The target was bS6, a protein of the small ribosomal subunit, from Aneurinibacillus aneurinilyticus, and the binder was a nanobody.

Target sequence: MKCEFRIATCETGSLLVPYIIWGRLDQKEVNSMRKYEVMYILRPDLQEEATKANVERFSNVITEDGGEMEKVTEMGKKRLAYEIDDHREGFYVLMNFQSEPQAVNEMERLMKISDDVIRYLVVREDEK

Starting nanobody: EVQLVESGGGLVQAGGSLRLSCVASGIIDEISILAWYRQPPGNERDWVATIILSLKEYADSVKGRFTVSRDNAKNTLYLQMNSLEPEDTATYYCWDSETDIWGQGTLVTVSS

The site was a surface of strands and adjoining loops. On the target's strands, the nonpolar side chains of M39, M75, Y92, L94, L121 and V123 lay among the charged E37, K78, R79 and R119, while a loop contributed A81 and Y82. Residues are numbered sequentially along each chain, with no antibody numbering scheme. All structures and effects described here were computed, and none comes from a binding measurement. Each mutant was built on the current lead, initially the starting nanobody, and compared with it.

The first mutant was S97N in CDR3, where the serine only grazed the target's R79. Predicted affinity rose sharply, and this became the current lead. N97 hydrogen-bonded to R79, with the backbones of both residues involved. Elsewhere, the binder's I33, I52 and L53 gained contact with the target's M75, L94 and E37, respectively, while I52 left M39. Asparagine's amide can both donate and accept hydrogen bonds, and it probably helped fasten CDR3 to the target's main chain.

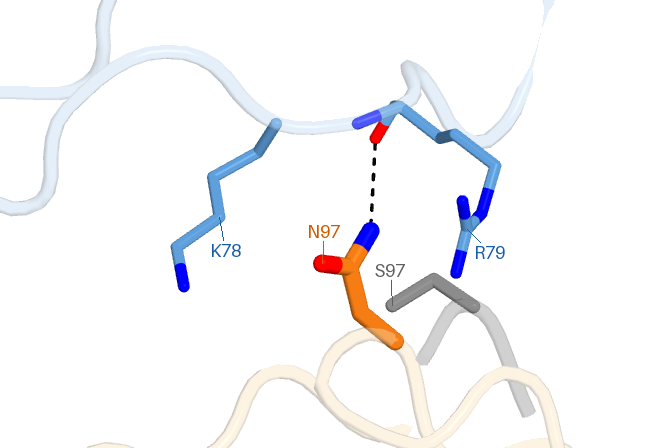
S97N beside the target's K78 and R79, with the old side chain in gray, the new one in orange and target residues in blue. These views use one predicted model apiece and draw its polar contacts as dashes; the description keeps to bonds found in a majority of the models.

E98R changed the neighboring CDR3 glutamate, which formed a salt bridge with the target's K78. The mutant was far less likely to bind, by the model, and was dropped. No reliable complex emerged. The likely cause was the charge reversal, which removed an attraction and brought a positive group toward K78 and R79.

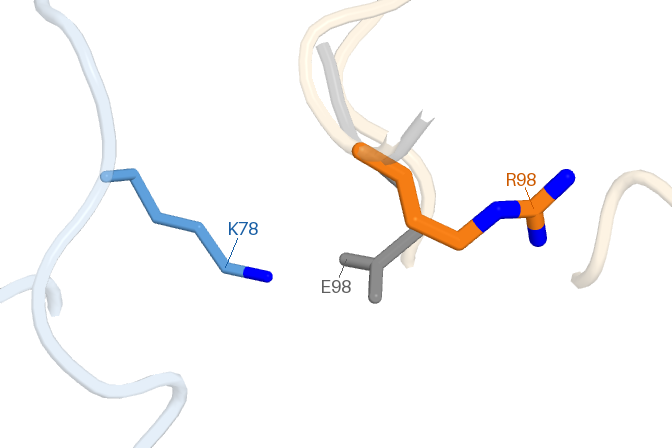
E98R shown with the target's K78.

E98F replaced the same partner of K78 with an aromatic ring. Predicted affinity was much lower, and E98 stayed. Again the nanobody could not be placed with confidence. Phenylalanine is neutral, so repulsion was apparently not needed to upset this position; losing the acid, perhaps together with the added bulk, seemed enough.

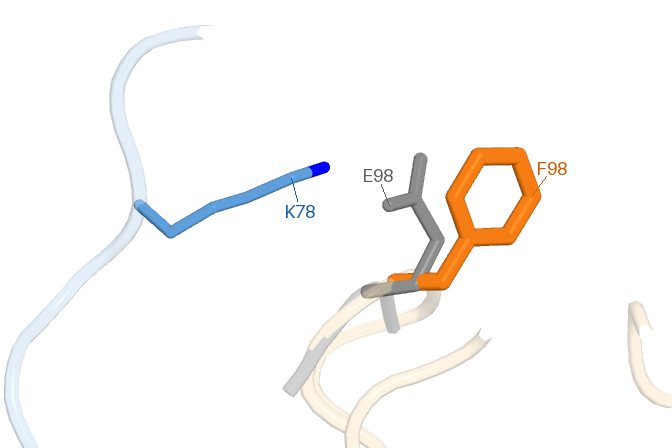
E98F shown with the target's K78.

I31E+N97S combined a CDR1 edit with a return to serine in CDR3. I31 had lightly brushed the target's T73, M75 and L94, and N97 had hydrogen-bonded to R79. The pair was predicted to weaken binding and was not kept. E31 rested against M75, and S97 held R79 through its own backbone but lacked asparagine's additional bond. Among other shifts, the binder's I33 left M75 and S54 lost its backbone bond to the target's E37. Giving up asparagine could account for the decline, so the effect of E31 remained unclear.

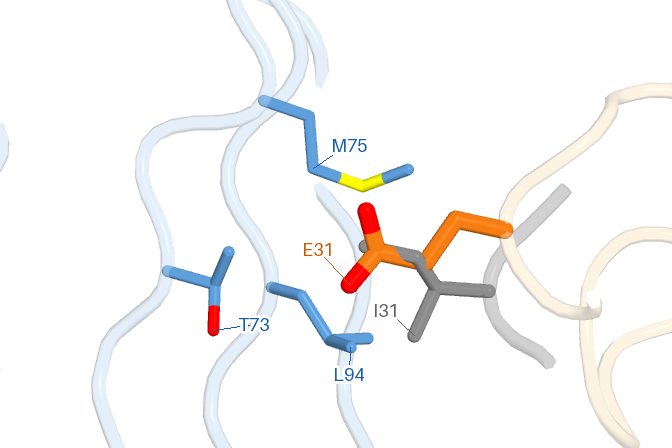
The I31E edit with the target's T73, M75 and L94.

E98D shortened the acidic side chain paired with the target's K78 by one carbon. Predicted affinity was essentially unchanged, and the current lead retained E98. Aspartate made the same salt bridge. This suggested that charge mattered more than exact reach, plausibly because a flexible lysine can adjust to either acid.

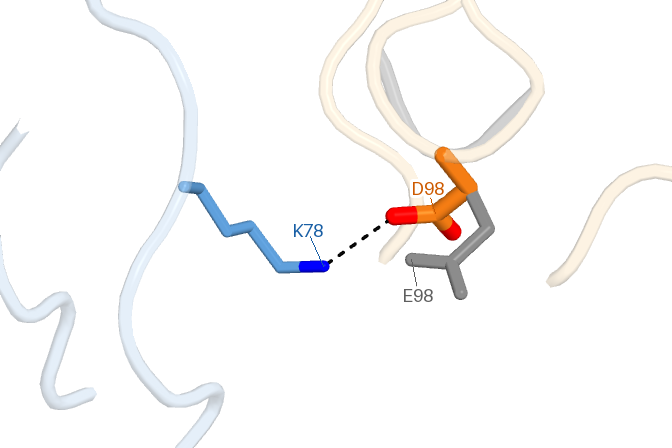
E98D shown with the target's K78.

E98P put proline in place of that salt-bridging glutamate. Predicted affinity fell steeply, and the edit was discarded. P98 made only faint contact with the target's K78, and the binder's D100 no longer lay snugly against R79. Proline may have distorted the loop, but the simplest reading across the substitutions here was that the position needed a negative charge.

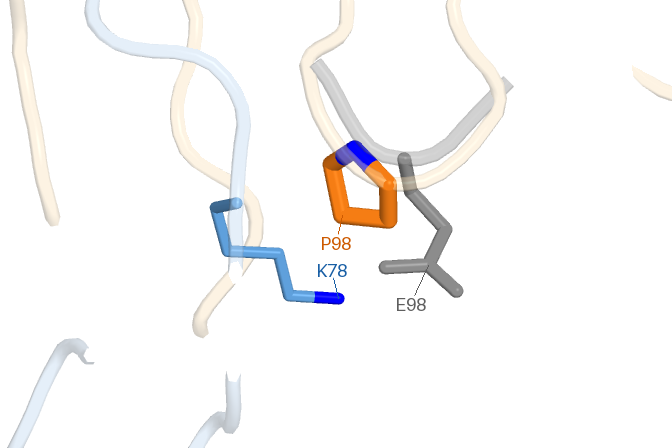
E98P shown with the target's K78.

L55N+E57S altered CDR2. L55 had nestled against the target's E37, M39, L121, V122 and V123. E57 had hydrogen-bonded to Y82, formed a salt bridge with R119, and lain against both of these and L121. The model made this mutant much less likely to bind, so it was set aside. It yielded no trustworthy pose. A polar amide probably suited the largely nonpolar patch poorly, and serine had neither the charge nor the length to replace glutamate, but the separate costs could not be told apart.

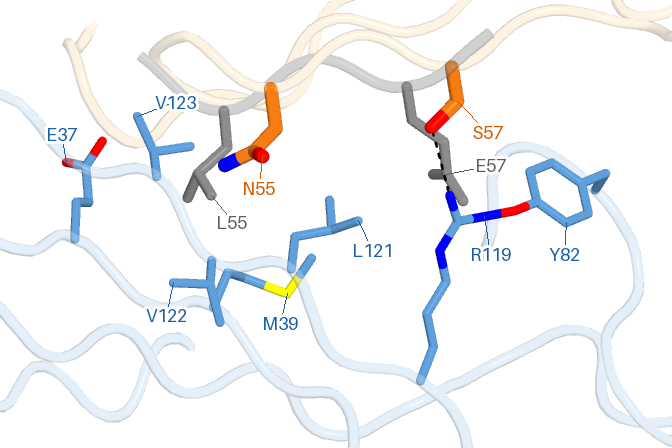
L55N+E57S with the target's E37, M39, Y82, R119, L121, V122 and V123.

E98W+D100A replaced both CDR3 acids: E98, paired with the target's K78, and D100, which leaned on R79 and formed a salt bridge with it. Predicted affinity was far lower, and neither edit was carried forward. The binding orientation was left unresolved. The loop had presumably lost its electrostatic match to the basic pair, though the other nonacidic residues at position 98 suggested that E98W alone might have done as much.

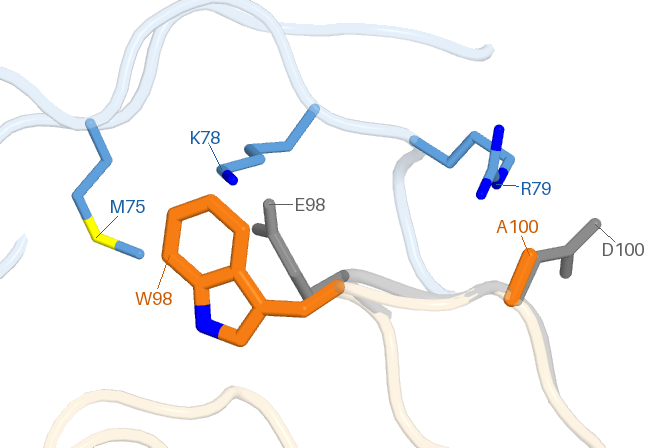
E98W+D100A laid onto the earlier design's pose, with the target's M75, K78 and R79.

L53D+L55V changed two CDR2 leucines. L53 had rested on the target's E37, and L55 on the patch formed by E37, M39, L121, V122 and V123. Together the edits were predicted to strengthen binding, and the mutant became the current lead. V55 kept all of that patch except V122, and the binder's I52 gained contact with M39 and Y92. D53 stayed against E37, placing like charges close together, which would ordinarily be unfavorable. The smaller side chains may have let CDR2 settle better, but neither edit was tried alone and the contacts did not clearly explain the gain.

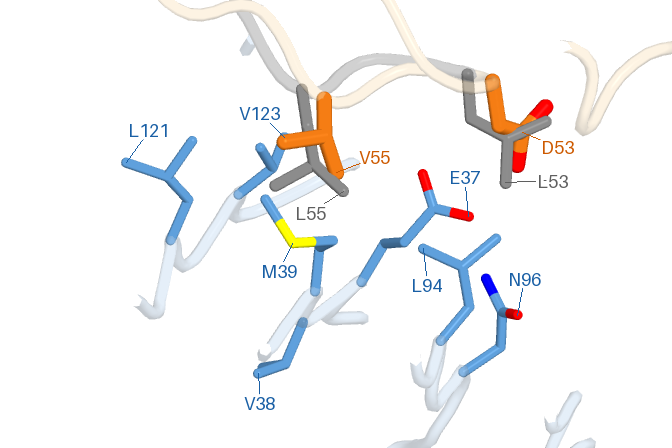
L53D+L55V with the target's E37, V38, M39, L94, N96, L121 and V123.

I33V removed a methyl group from a CDR1 residue that touched the target's M75, K78 and Y92. Predicted affinity fell, so isoleucine remained. V33 reached only K78, and although the binder's N97 picked up contact with that lysine, this apparently did not compensate. The extra carbon seemed necessary for reaching the nonpolar surface of M75 and Y92.

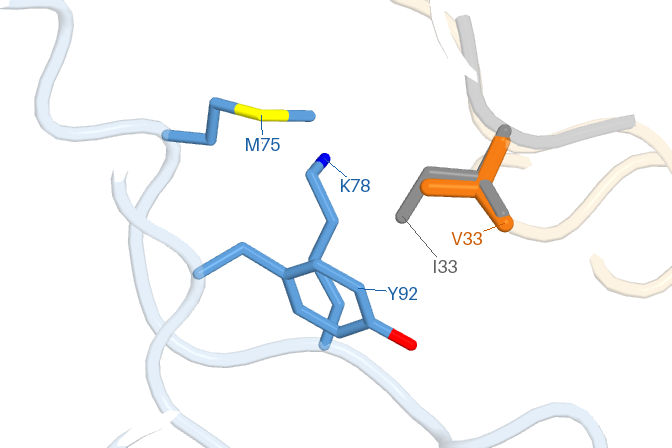
I33V with the target's M75, K78 and Y92.

W95Y exchanged aromatic residues in CDR3, where tryptophan lay against the target's A81. By the model, this mutant was less likely to bind, and it was not adopted. Y95 formed a hydrogen bond with R79 but left A81. The binder's framework residue Y37 also lost both its packing against A81 and its hydrogen bond to that residue's backbone. The broader tryptophan ring probably supported a local arrangement worth more than the new polar contact.

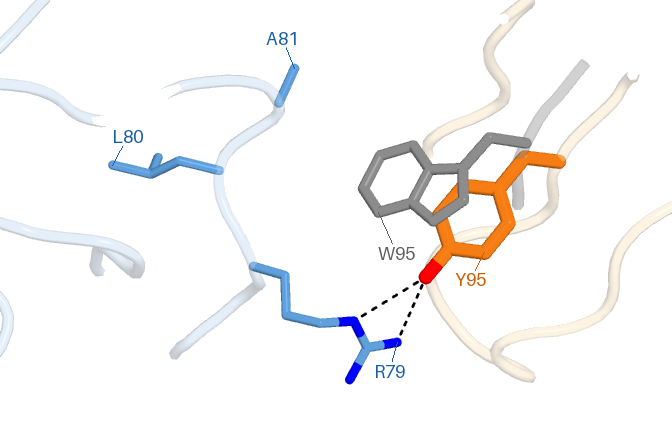
W95Y with the target's R79, L80 and A81.

N97W introduced a large ring at the asparagine that hydrogen-bonded to the target's R79. Predicted affinity dropped heavily, and N97 was retained. The model found no convincing way to seat this mutant. Tryptophan could not reproduce the amide's bonding and was probably too bulky so near the target's backbone, where even serine had allowed a complex to form.

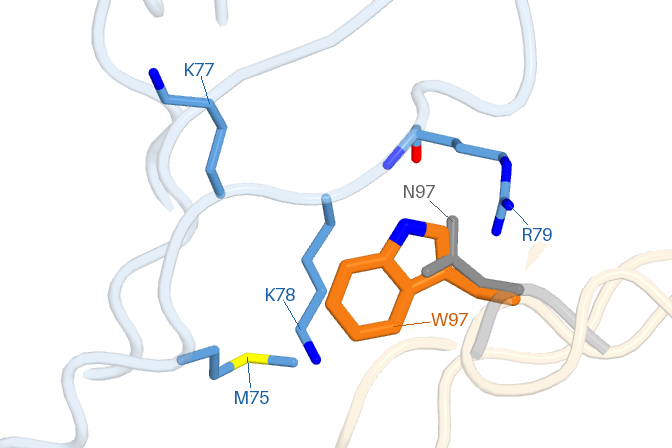
N97W laid onto the earlier design's pose, with the target's M75, K77, K78 and R79.

S54T added a methyl group to a CDR2 serine that hydrogen-bonded to the target's E37 through both backbone and side chain. Predicted affinity held about level, and the current lead kept S54. Threonine preserved the same bonds. Both residues carry a hydroxyl, and the extra methyl apparently found room without adding anything useful.

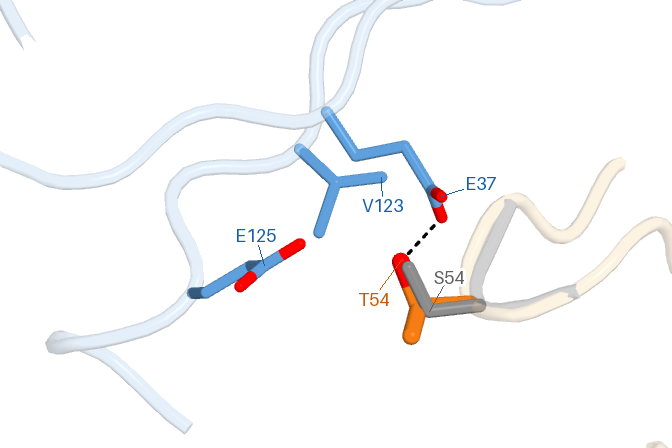
S54T with the target's E37, V123 and E125.

T50S+D100A trimmed one residue in CDR2 and one in CDR3. T50 had only skimmed the target's A81, whereas D100 had lain along R79 in a salt bridge. The combination was predicted to weaken binding greatly and was rejected. No dependable pose was obtained. Loss of the salt bridge was the more obvious suspect, but D100A was never tested alone, and T50 may have had a structural role within the nanobody.

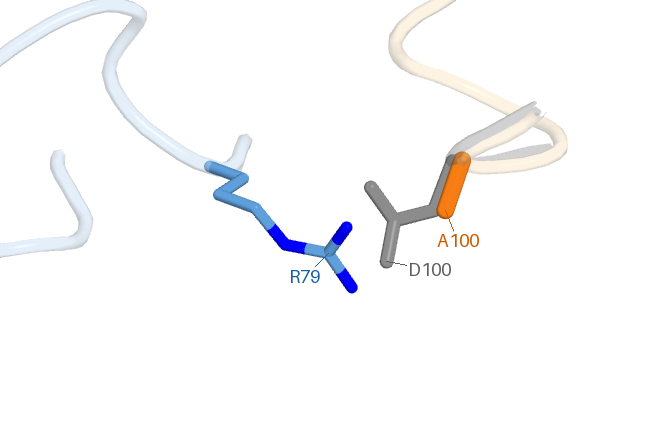
The D100A edit with the target's R79.

V55G removed the CDR2 side chain that sat against the target's E37, M39, L121 and V123. Predicted affinity was much lower, and valine stayed. G55 had only slight contact with E37, L121 and V123, and the binder's S54 lost its side-chain hydrogen bond to E37. Glycine probably left the patch uncovered and loosened the loop. This fitted a preference for an aliphatic side chain, which leucine and valine had both supplied.

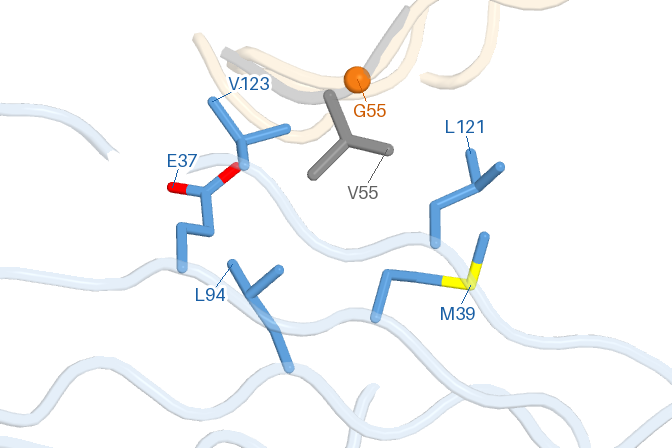
V55G with the target's E37, M39, L94, L121 and V123.

I52L shifted the branch point of a CDR2 side chain that contacted the target's M39, M75, Y92 and L94. Predicted affinity rose, and this mutant became the current lead. L52 remained against M39 and M75 but no longer packed against Y92 or L94, so the contacts did not account for the improvement. Leucine's shape may simply have fitted the methionines with less strain.

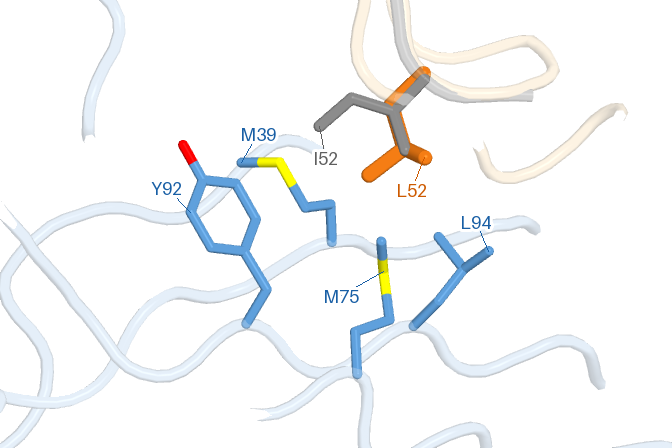
I52L with the target's M39, M75, Y92 and L94.

The best design overall was I52L+L53D+L55V+S97N. Its predicted affinity was far higher than that of the starting nanobody, and its interface was modelled with confidence.

Final nanobody: EVQLVESGGGLVQAGGSLRLSCVASGIIDEISILAWYRQPPGNERDWVATILDSVKEYADSVKGRFTVSRDNAKNTLYLQMNSLEPEDTATYYCWDNETDIWGQGTLVTVSS

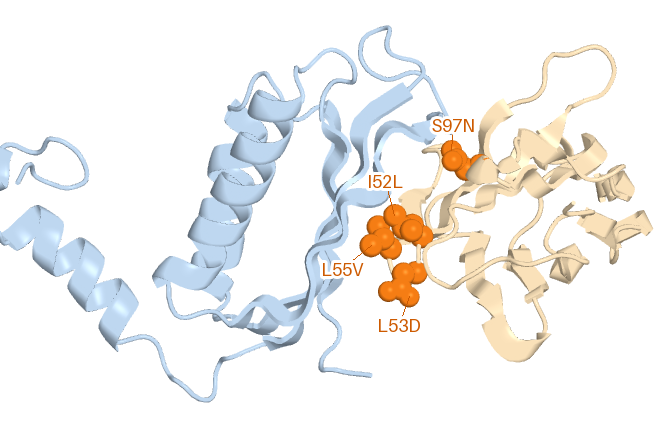
The whole final complex, with the target in pale blue, the binder in pale orange and the side chains that differ from the start as orange spheres.

Against this target, the predictions favored a CDR3 matched to the basic K78 and R79: glutamate or aspartate at binder position 98, asparagine at 97 to bond with the target's backbone, and probably an acid at 100. They also favored W95, together with framework Y37, against the target's A81. Over the nonpolar strand surface, they preferred well-fitted aliphatic side chains, with isoleucine at 33 reaching M75 and Y92, leucine at 52 against M39 and M75, and valine or leucine at 55 covering M39, L121 and V123. Serine or threonine at 54 served the target's E37 about equally. The binder's E57, facing Y82 and R119, looked worth keeping, although its evidence, like that for D53 and D100, came only from paired edits. The changes to avoid, by the model, were removing or reversing the charge at 98, putting a bulky ring at 97, shrinking 33 or 95, and stripping the side chain from 55.